The target is a DUF2200 domain-containing protein from Lactobacillales.

Target sequence: MKEEVDEIICWLTGYSQTELEYQLQKQVTFEQFFAEAPVPNPSRSLITGVVCGVRVEDIEDNLMKEIRYLDKMIDELAKGKKMEKILRS

Starting nanobody, numbered sequentially along the chain: QVQLVESGGGLVQAGDSLRLSCAASGRTSLIFRLGWFRQAPGKERERVASIMGLGGSTDYADSVKGRFTISRDNAKRTLYLQMNTLKPEDTAVYYCAAADITYRYYWGQGTQVTVSS

Predicted complex (target, then binder):
């Protein structure tokens, strides 16, 4: 669901919906996208587990870690996990 | 908006190889995942291979492991599928797919691959 995916991204990055749409329109790089995030959610460090054959908590590269956080959350959404469980607190 | 155009399909004999290409254009800066899917007549579309946009991690359907190789050329904005040791069971329309960071999916028109025995 697009609405739920946008909610996950906004939770992860601190973007508002309007700011998210603006970033998409600007065609920024992945590096710029995460660098310009207003309030990266500190609870994203609670995201653990395997996605695409890689354990998220073991990733050293900062950009790749942010990308895999998103990947893991989307995988959980696709598997039917409830939003309140996906959005760590 | 992302546009995807496949090429390289055709009619070949069992055991032959083909290389499919997918040219991406438009707003491609936040493309997150790329992949190849196929649909044989009367069957559901199935995933063949995928590659993560930045990380390069690949994944393959069991039926094609060891025979097919997915790759990308970021400079040319092109996704490839090298298909070796083709079998009649590989006959299908092959689709290129991309997902952006919001997991909005974009599909090509498809290219027909036909493998005769």
């Amino acid at each position: 669901m697009k609405e739920e995916v946008d909610e996950i991204i906004c939770w992860l990055t601190g973007y508002s919906q309007t700011e998210l749409e603006y970033q998409l329109q600007k065609q920024v790089t992945f590096e710029q996208f995460f660098a310009e995030a207003p309030v990266p959610n500190p609870s994203r460090s609670l995201i653990t587990g395997v996605v695409c054959g890689v354990r998220v908590e073991d990733i050293e590269d900062n950009l790749m870690k942010e990308i895999r956080y998103l990947d893991k959350m989307i995988d959980e959404l696709a598997k039917g996990k409830k939003m309140e469980k996906i959005l760590r607190s | 908006q992302v546009q995807l155009v496949e090429s390289g399909g055709g009619l070949v004999q069992a055991g032959d190889s083909l290389r499919l290409s997918c040219a991406a254009s438009g707003r491609t800066s936040l493309i997150f995942r790329l992949g190849w899917f196929r649909q044989a007549p009367g069957k559901e579309r199935e995933r063949v291979a995928s590659i993560m946009g930045l990380g390069g991690s690949t994944d393959y359907a069991d039926s094609v492991k060891g025979r097919f190789t997915i790759s990308r050329d970021n400079a040319k904005r092109t996704l490839y599928l090298q298909m070796n040791t083709l079998k009649p069971e590989d006959t299908a329309v092959y689709y290129c797919a991309a997902a952006d960071i919001t997991y909005r999916y974009y599909w090509g028109q498809g290219t027909q691959v036909t493998v005769s025995s």

All structures and binding outcomes described here come from computation, not experiment.

The first design carries Y103G in CDR3, where the binder's Tyr103 lies against target Val5 and Ile74 and hydrogen-bonds to Asp71. For binding the target, the substitution is predicted to be detrimental, so the starting sequence remains the reference. The variant cannot be placed reliably on the target, probably because glycine supplies neither the ring nor the hydroxyl behind those contacts.

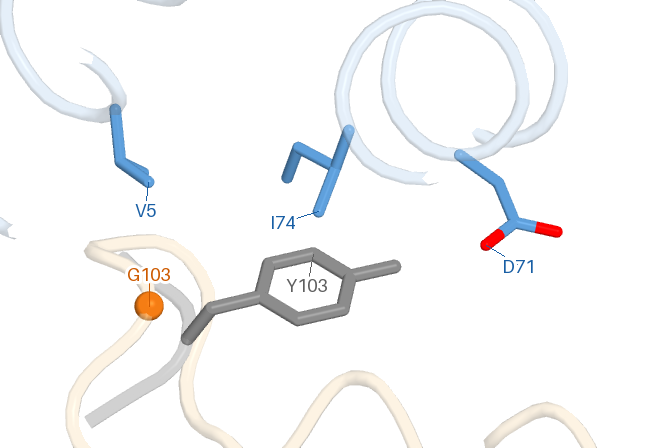
Y103G with target Val5, Asp71 and Ile74; in all close-ups the old side chain is gray, the new one orange and the target's residues blue. Throughout, dashed lines are the polar contacts of just the one model drawn; only those that persist from model to model count as bonds in the text.

The next design combines Y103W with L54F, which replaces a CDR2 leucine touching target Phe30, Leu63 and Ile67. The computed result is a probable loss in affinity. No dependable binding mode emerges. Both side chains grow and may crowd the interface, but their effects cannot be separated.

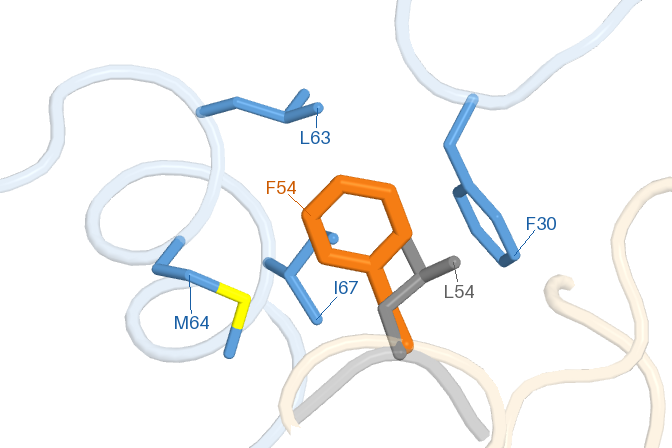
L54F with target Phe30, Leu63, Met64 and Ile67.

S57G and I101V alter a serine hydrogen-bonded to target Arg68 and an isoleucine nestled among target Phe30, Phe33, Phe34 and Leu70. In the reference, the pair is predicted to be unfavorable to binding. The complex becomes uncertain, which could reflect the missing hydroxyl, poorer filling of the hydrophobic patch, or both.

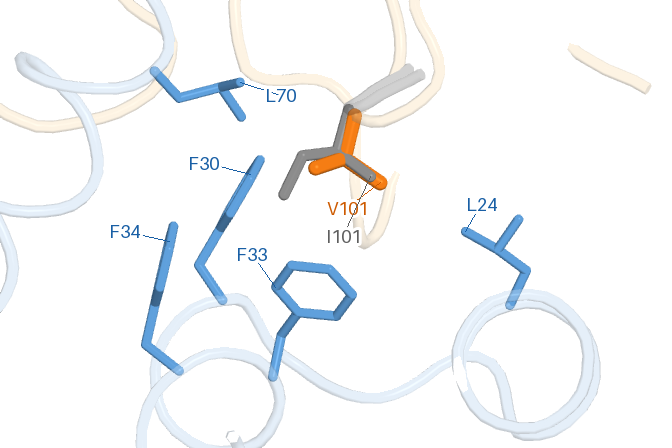
I101V with target Leu24, Phe30, Phe33, Phe34 and Leu70.

Y103K puts a positive charge in place of the tyrosine that bonds to target Asp71. Swapping it in is expected to leave the nanobody a weaker binder. Its position on the target is unresolved. Lysine could in principle pair with the aspartate, but its flexible chain may be a poor stand-in for a ring against target Val5 and Ile74.

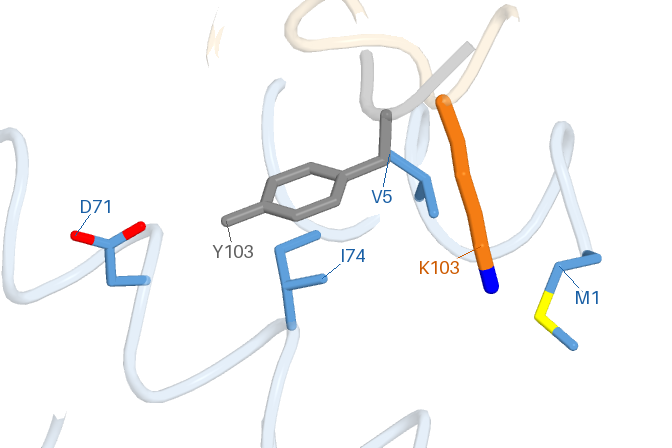
Y103K with target Met1, Val5, Asp71 and Ile74.

L30N changes a CDR1 leucine surrounded by target Leu24, Val28, Phe30 and Phe33. The variant is predicted to bind more weakly than the reference, and it yields no reliable complex. Asparagine is close to leucine in size, so the likely cost is burying a polar amide among nonpolar side chains.

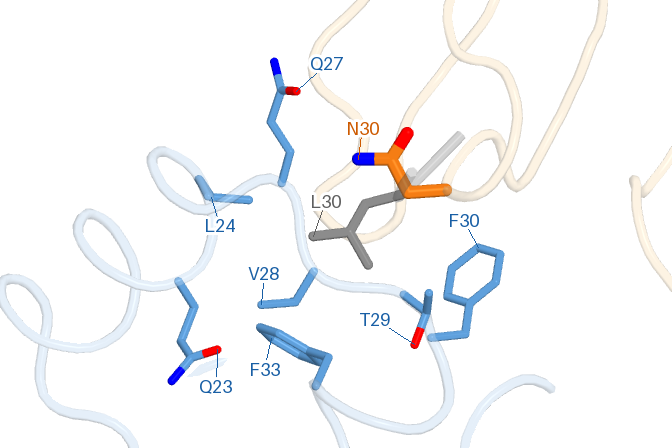
L30N with target Gln23, Leu24, Gln27, Val28, Thr29, Phe30 and Phe33.

R33N replaces a CDR1 arginine that only grazes target Cys52 and Asp71. In the model, this substitution is detrimental to binding. The binding mode is no longer well defined, a result that such marginal contacts do not explain.

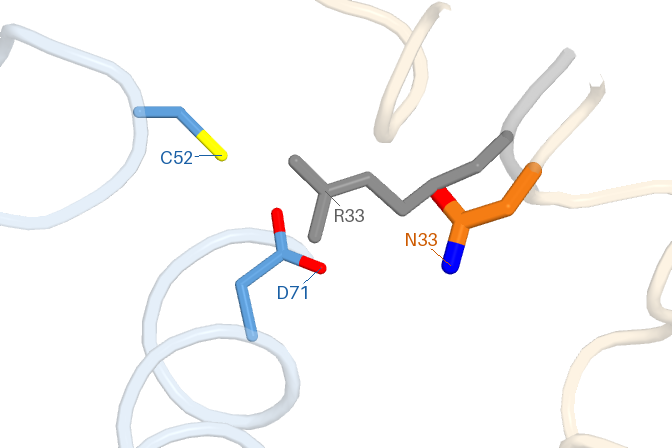
R33N with target Cys52 and Asp71.

L30I and Y103L together change the binder residues that meet target Phe30 and Phe33 on one side and Val5, Asp71 and Ile74 on the other. The prediction is a likely drop in affinity, with no trustworthy placement. Isoleucine branches differently and leucine cannot hydrogen-bond through its side chain, so either change could be responsible.

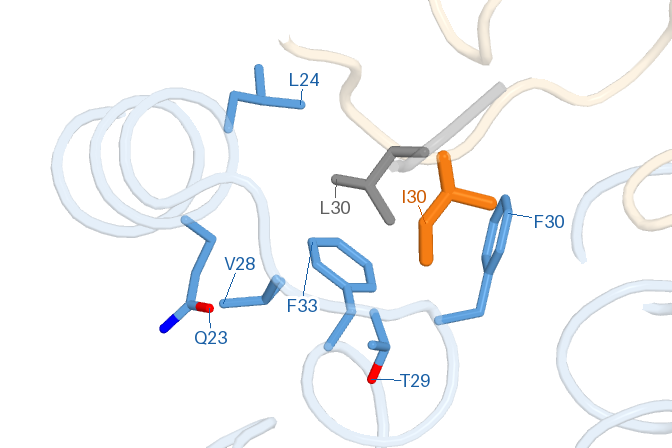
L30I, with the variant laid onto the earlier design's pose, beside target Gln23, Leu24, Val28, Thr29, Phe30 and Phe33.

I31M alters a CDR1 residue in only glancing contact with target Phe30. It appears unfavorable to predicted binding, and the complex is again uncertain. The contacts offer little explanation, although the branched isoleucine may help shape the loop.

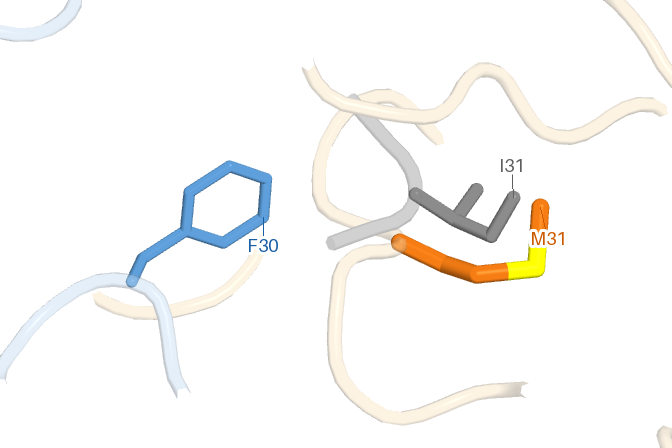
I31M with target Phe30.

Another design pairs L30N, at the hydrophobic contact with target Leu24, Val28, Phe30 and Phe33, with M52L, at a CDR2 methionine resting against target Arg68. Together they are expected to make a weaker binder. No clear binding mode is found, as with L30N alone, so little can be concluded about Leu52.

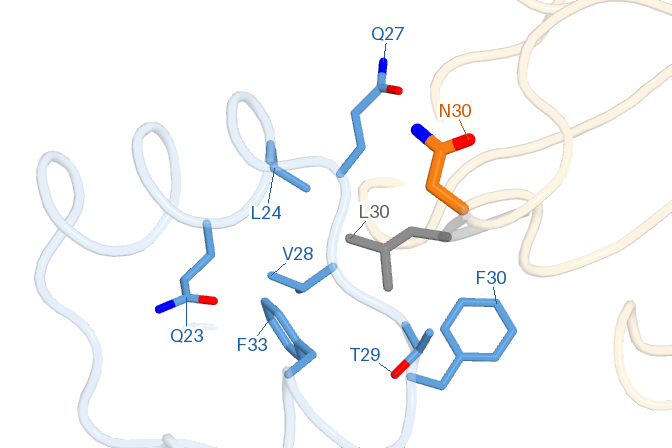
L30N with target Gln23, Leu24, Gln27, Val28, Thr29, Phe30 and Phe33.

M52E changes the same methionine beside target Arg68, and is combined with D100Y at a CDR3 position with no persistent target contact. This variant is predicted to bind more strongly and becomes the reference, with both substitutions retained. Glu52 forms a salt bridge with target Arg68, while Tyr100 makes no lasting contact. Elsewhere, binder Arg27 gains contact with target Leu24, binder Leu54 reaches target Met64, and binder Ser57 loses its hydrogen bond to Arg68. The new charge pair is a plausible cause, though this design cannot apportion the credit.

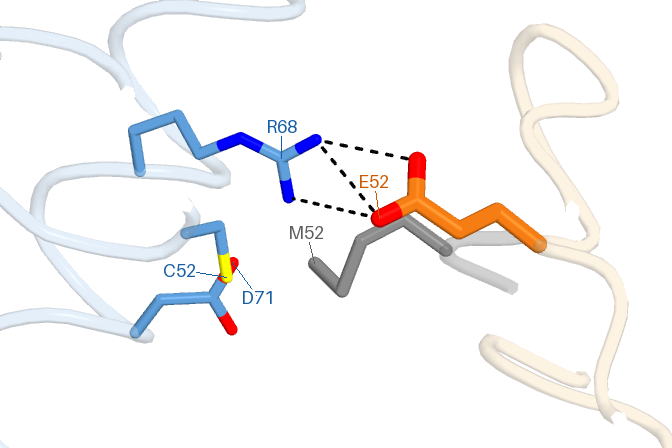
M52E with target Cys52, Arg68 and Asp71.

F32K replaces a CDR1 phenylalanine that, in the new reference, lies against target Phe30 and Asp71. The substitution is predicted to be highly beneficial and is carried forward. Lys32 forms a salt bridge with Asp71, which apparently outweighs its closeness to the like-charged target Arg68. An aromatic ring offers the carboxylate no such partner.

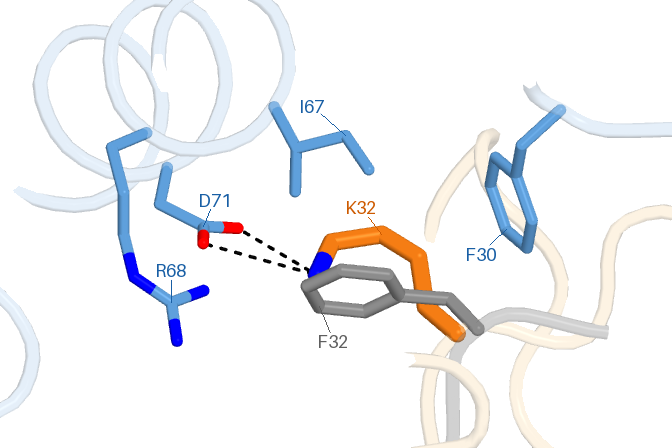
F32K with target Phe30, Ile67, Arg68 and Asp71.

G26R adds a long side chain at a CDR1 glycine that just brushes target Gln27. The model points to a loss in affinity, and the reference is unchanged. Arg26 likewise only brushes Gln27. Binder Arg104 gains a salt bridge with target Glu21, but binder Arg27 loses contact with target Leu24, so replacing the flexible glycine may disturb the loop.

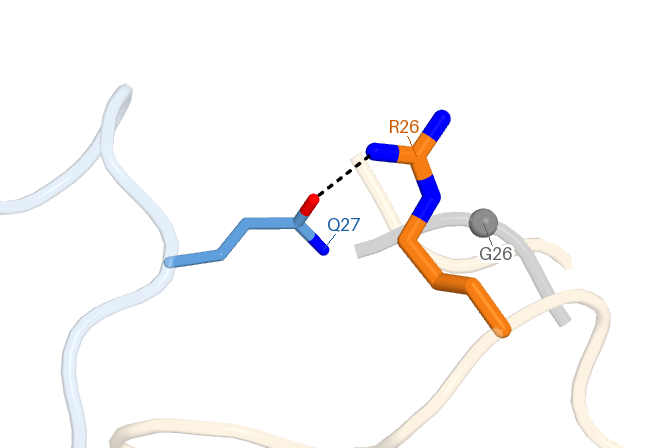
G26R with target Gln27.

E52M restores the original methionine in place of the glutamate, which pairs with target Arg68 and sits near the like-charged Asp71. In the reference, this reversal is predicted to be strongly unfavorable. Met52 makes only faint contact with either residue. Because Tyr100 stays in place, the result isolates the value of Glu52 in this background, most likely through its salt bridge.

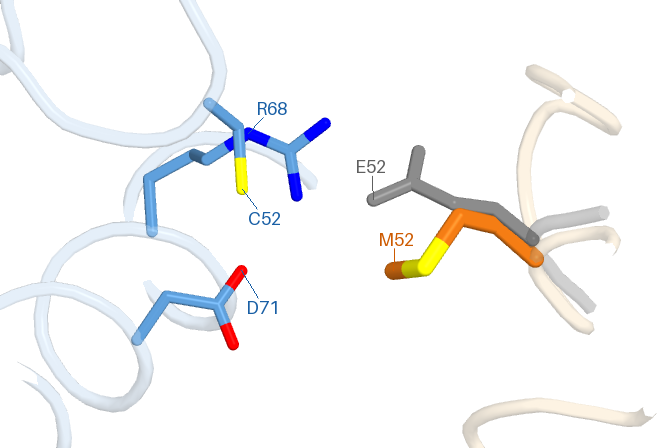
E52M with target Cys52, Arg68 and Asp71.

I31L, at the marginal contact with target Phe30, is combined with Y103G, which removes a tyrosine now touching target Leu70 and Ile74 and still bonded to Asp71. The pair is expected to leave a much weaker binder. The variant has no reliable placement, consistent with the earlier result for Y103G alone, although Leu31 may also contribute.

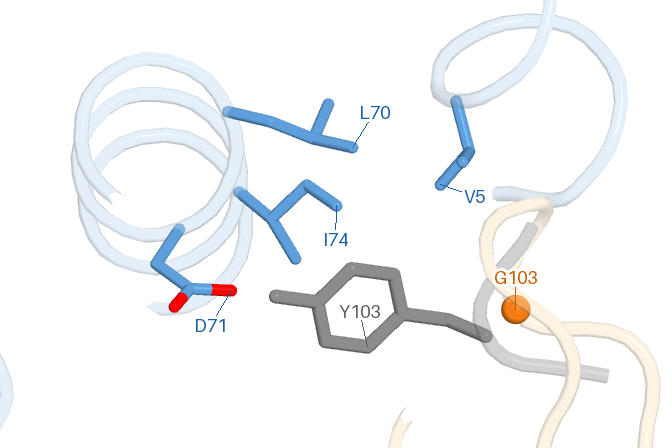
Y103G with target Val5, Leu70, Asp71 and Ile74.

G55Y introduces a ring at a CDR2 glycine with no consistent target contact. The variant is predicted to bind more strongly and becomes the reference. Tyr55 lies against target Met64 and Ile67 and hydrogen-bonds to the Met64 backbone. Binder Leu54 gives up its Met64 contact, while binder Arg104 gains one with target Lys2. The tyrosine probably helps by extending the interface along this helix with both nonpolar contact and a polar bond.

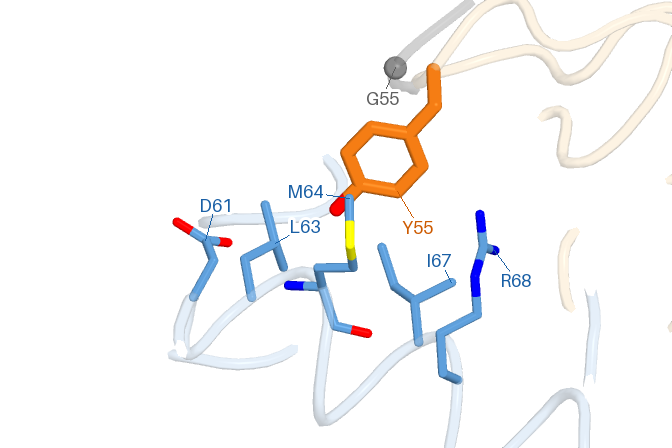
G55Y with target Asp61, Leu63, Met64, Ile67 and Arg68.

K32Y and R104I replace two positive binder residues. Lys32 touches target Phe30 and pairs with Asp71, while Arg104 lies against the like-charged target Lys2 and pairs with Asp6. The combination is predicted to be severely detrimental and is not retained. Tyr32 only skims Phe30, Ile104 keeps the Lys2 contact, and binder Thr102 loses contact with target Ile9. The loss of both salt bridges is the likely cause, in keeping with the F32K result, but the share of each is unknown.

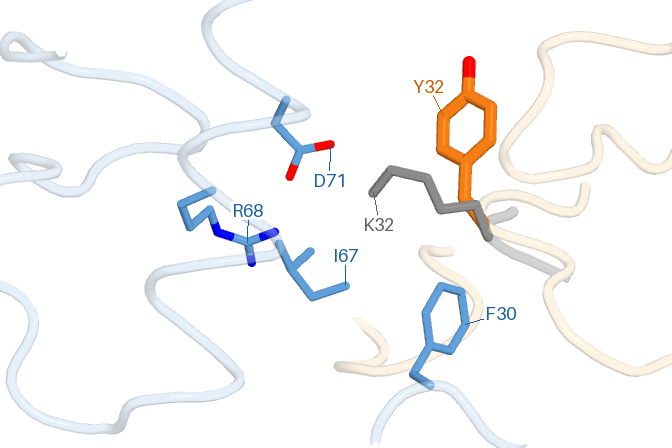
K32Y with target Phe30, Ile67, Arg68 and Asp71.

The best design overall carries F32K, M52E, G55Y and D100Y. It has a confidently modelled interface and is predicted to bind far better than the starting nanobody.

Final sequence: QVQLVESGGGLVQAGDSLRLSCAASGRTSLIKRLGWFRQAPGKERERVASIEGLYGSTDYADSVKGRFTISRDNAKRTLYLQMNTLKPEDTAVYYCAAAYITYRYYWGQGTQVTVSS

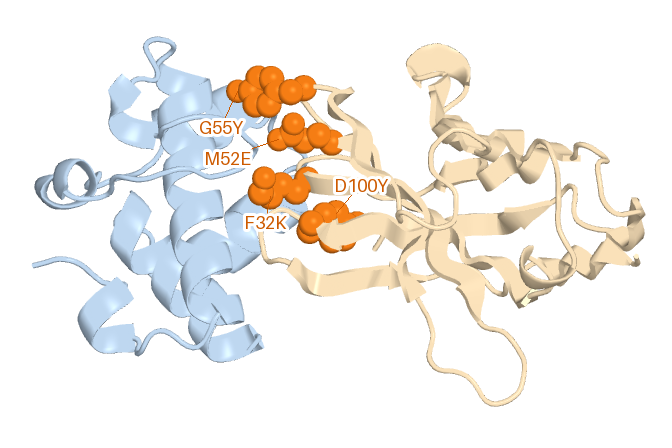
The final complex, with the target in pale blue, the binder in pale orange and the side chains that differ from the start as orange spheres.

For this target, the predictions favor a hydrophobic core bordered by matched charges. Binder Leu30 and Ile101 cover the patch around target Phe30 and Phe33, supported by Leu54 against target Phe30 and Leu63 and by Thr102 against target Ile9 and Leu24. The clearest preferences are a positive side chain at binder position 32 for target Asp71 and a negative one at position 52 for target Arg68. Tyrosine suits position 103, where it meets target Val5, Ile74 and Asp71, and position 55, where it meets target Met64 and Ile67. Binder Arg104 adds a salt bridge to target Asp6, though its contribution is not isolated, and neither is that of Tyr100.

The predictions argue against a polar amide at binder position 30, glycine or lysine at 103, and giving up the charge pairs at 32 and 52. They also favor keeping Gly26, Ile31 and Arg33, since replacing each lowers predicted binding despite its scant contact with the target.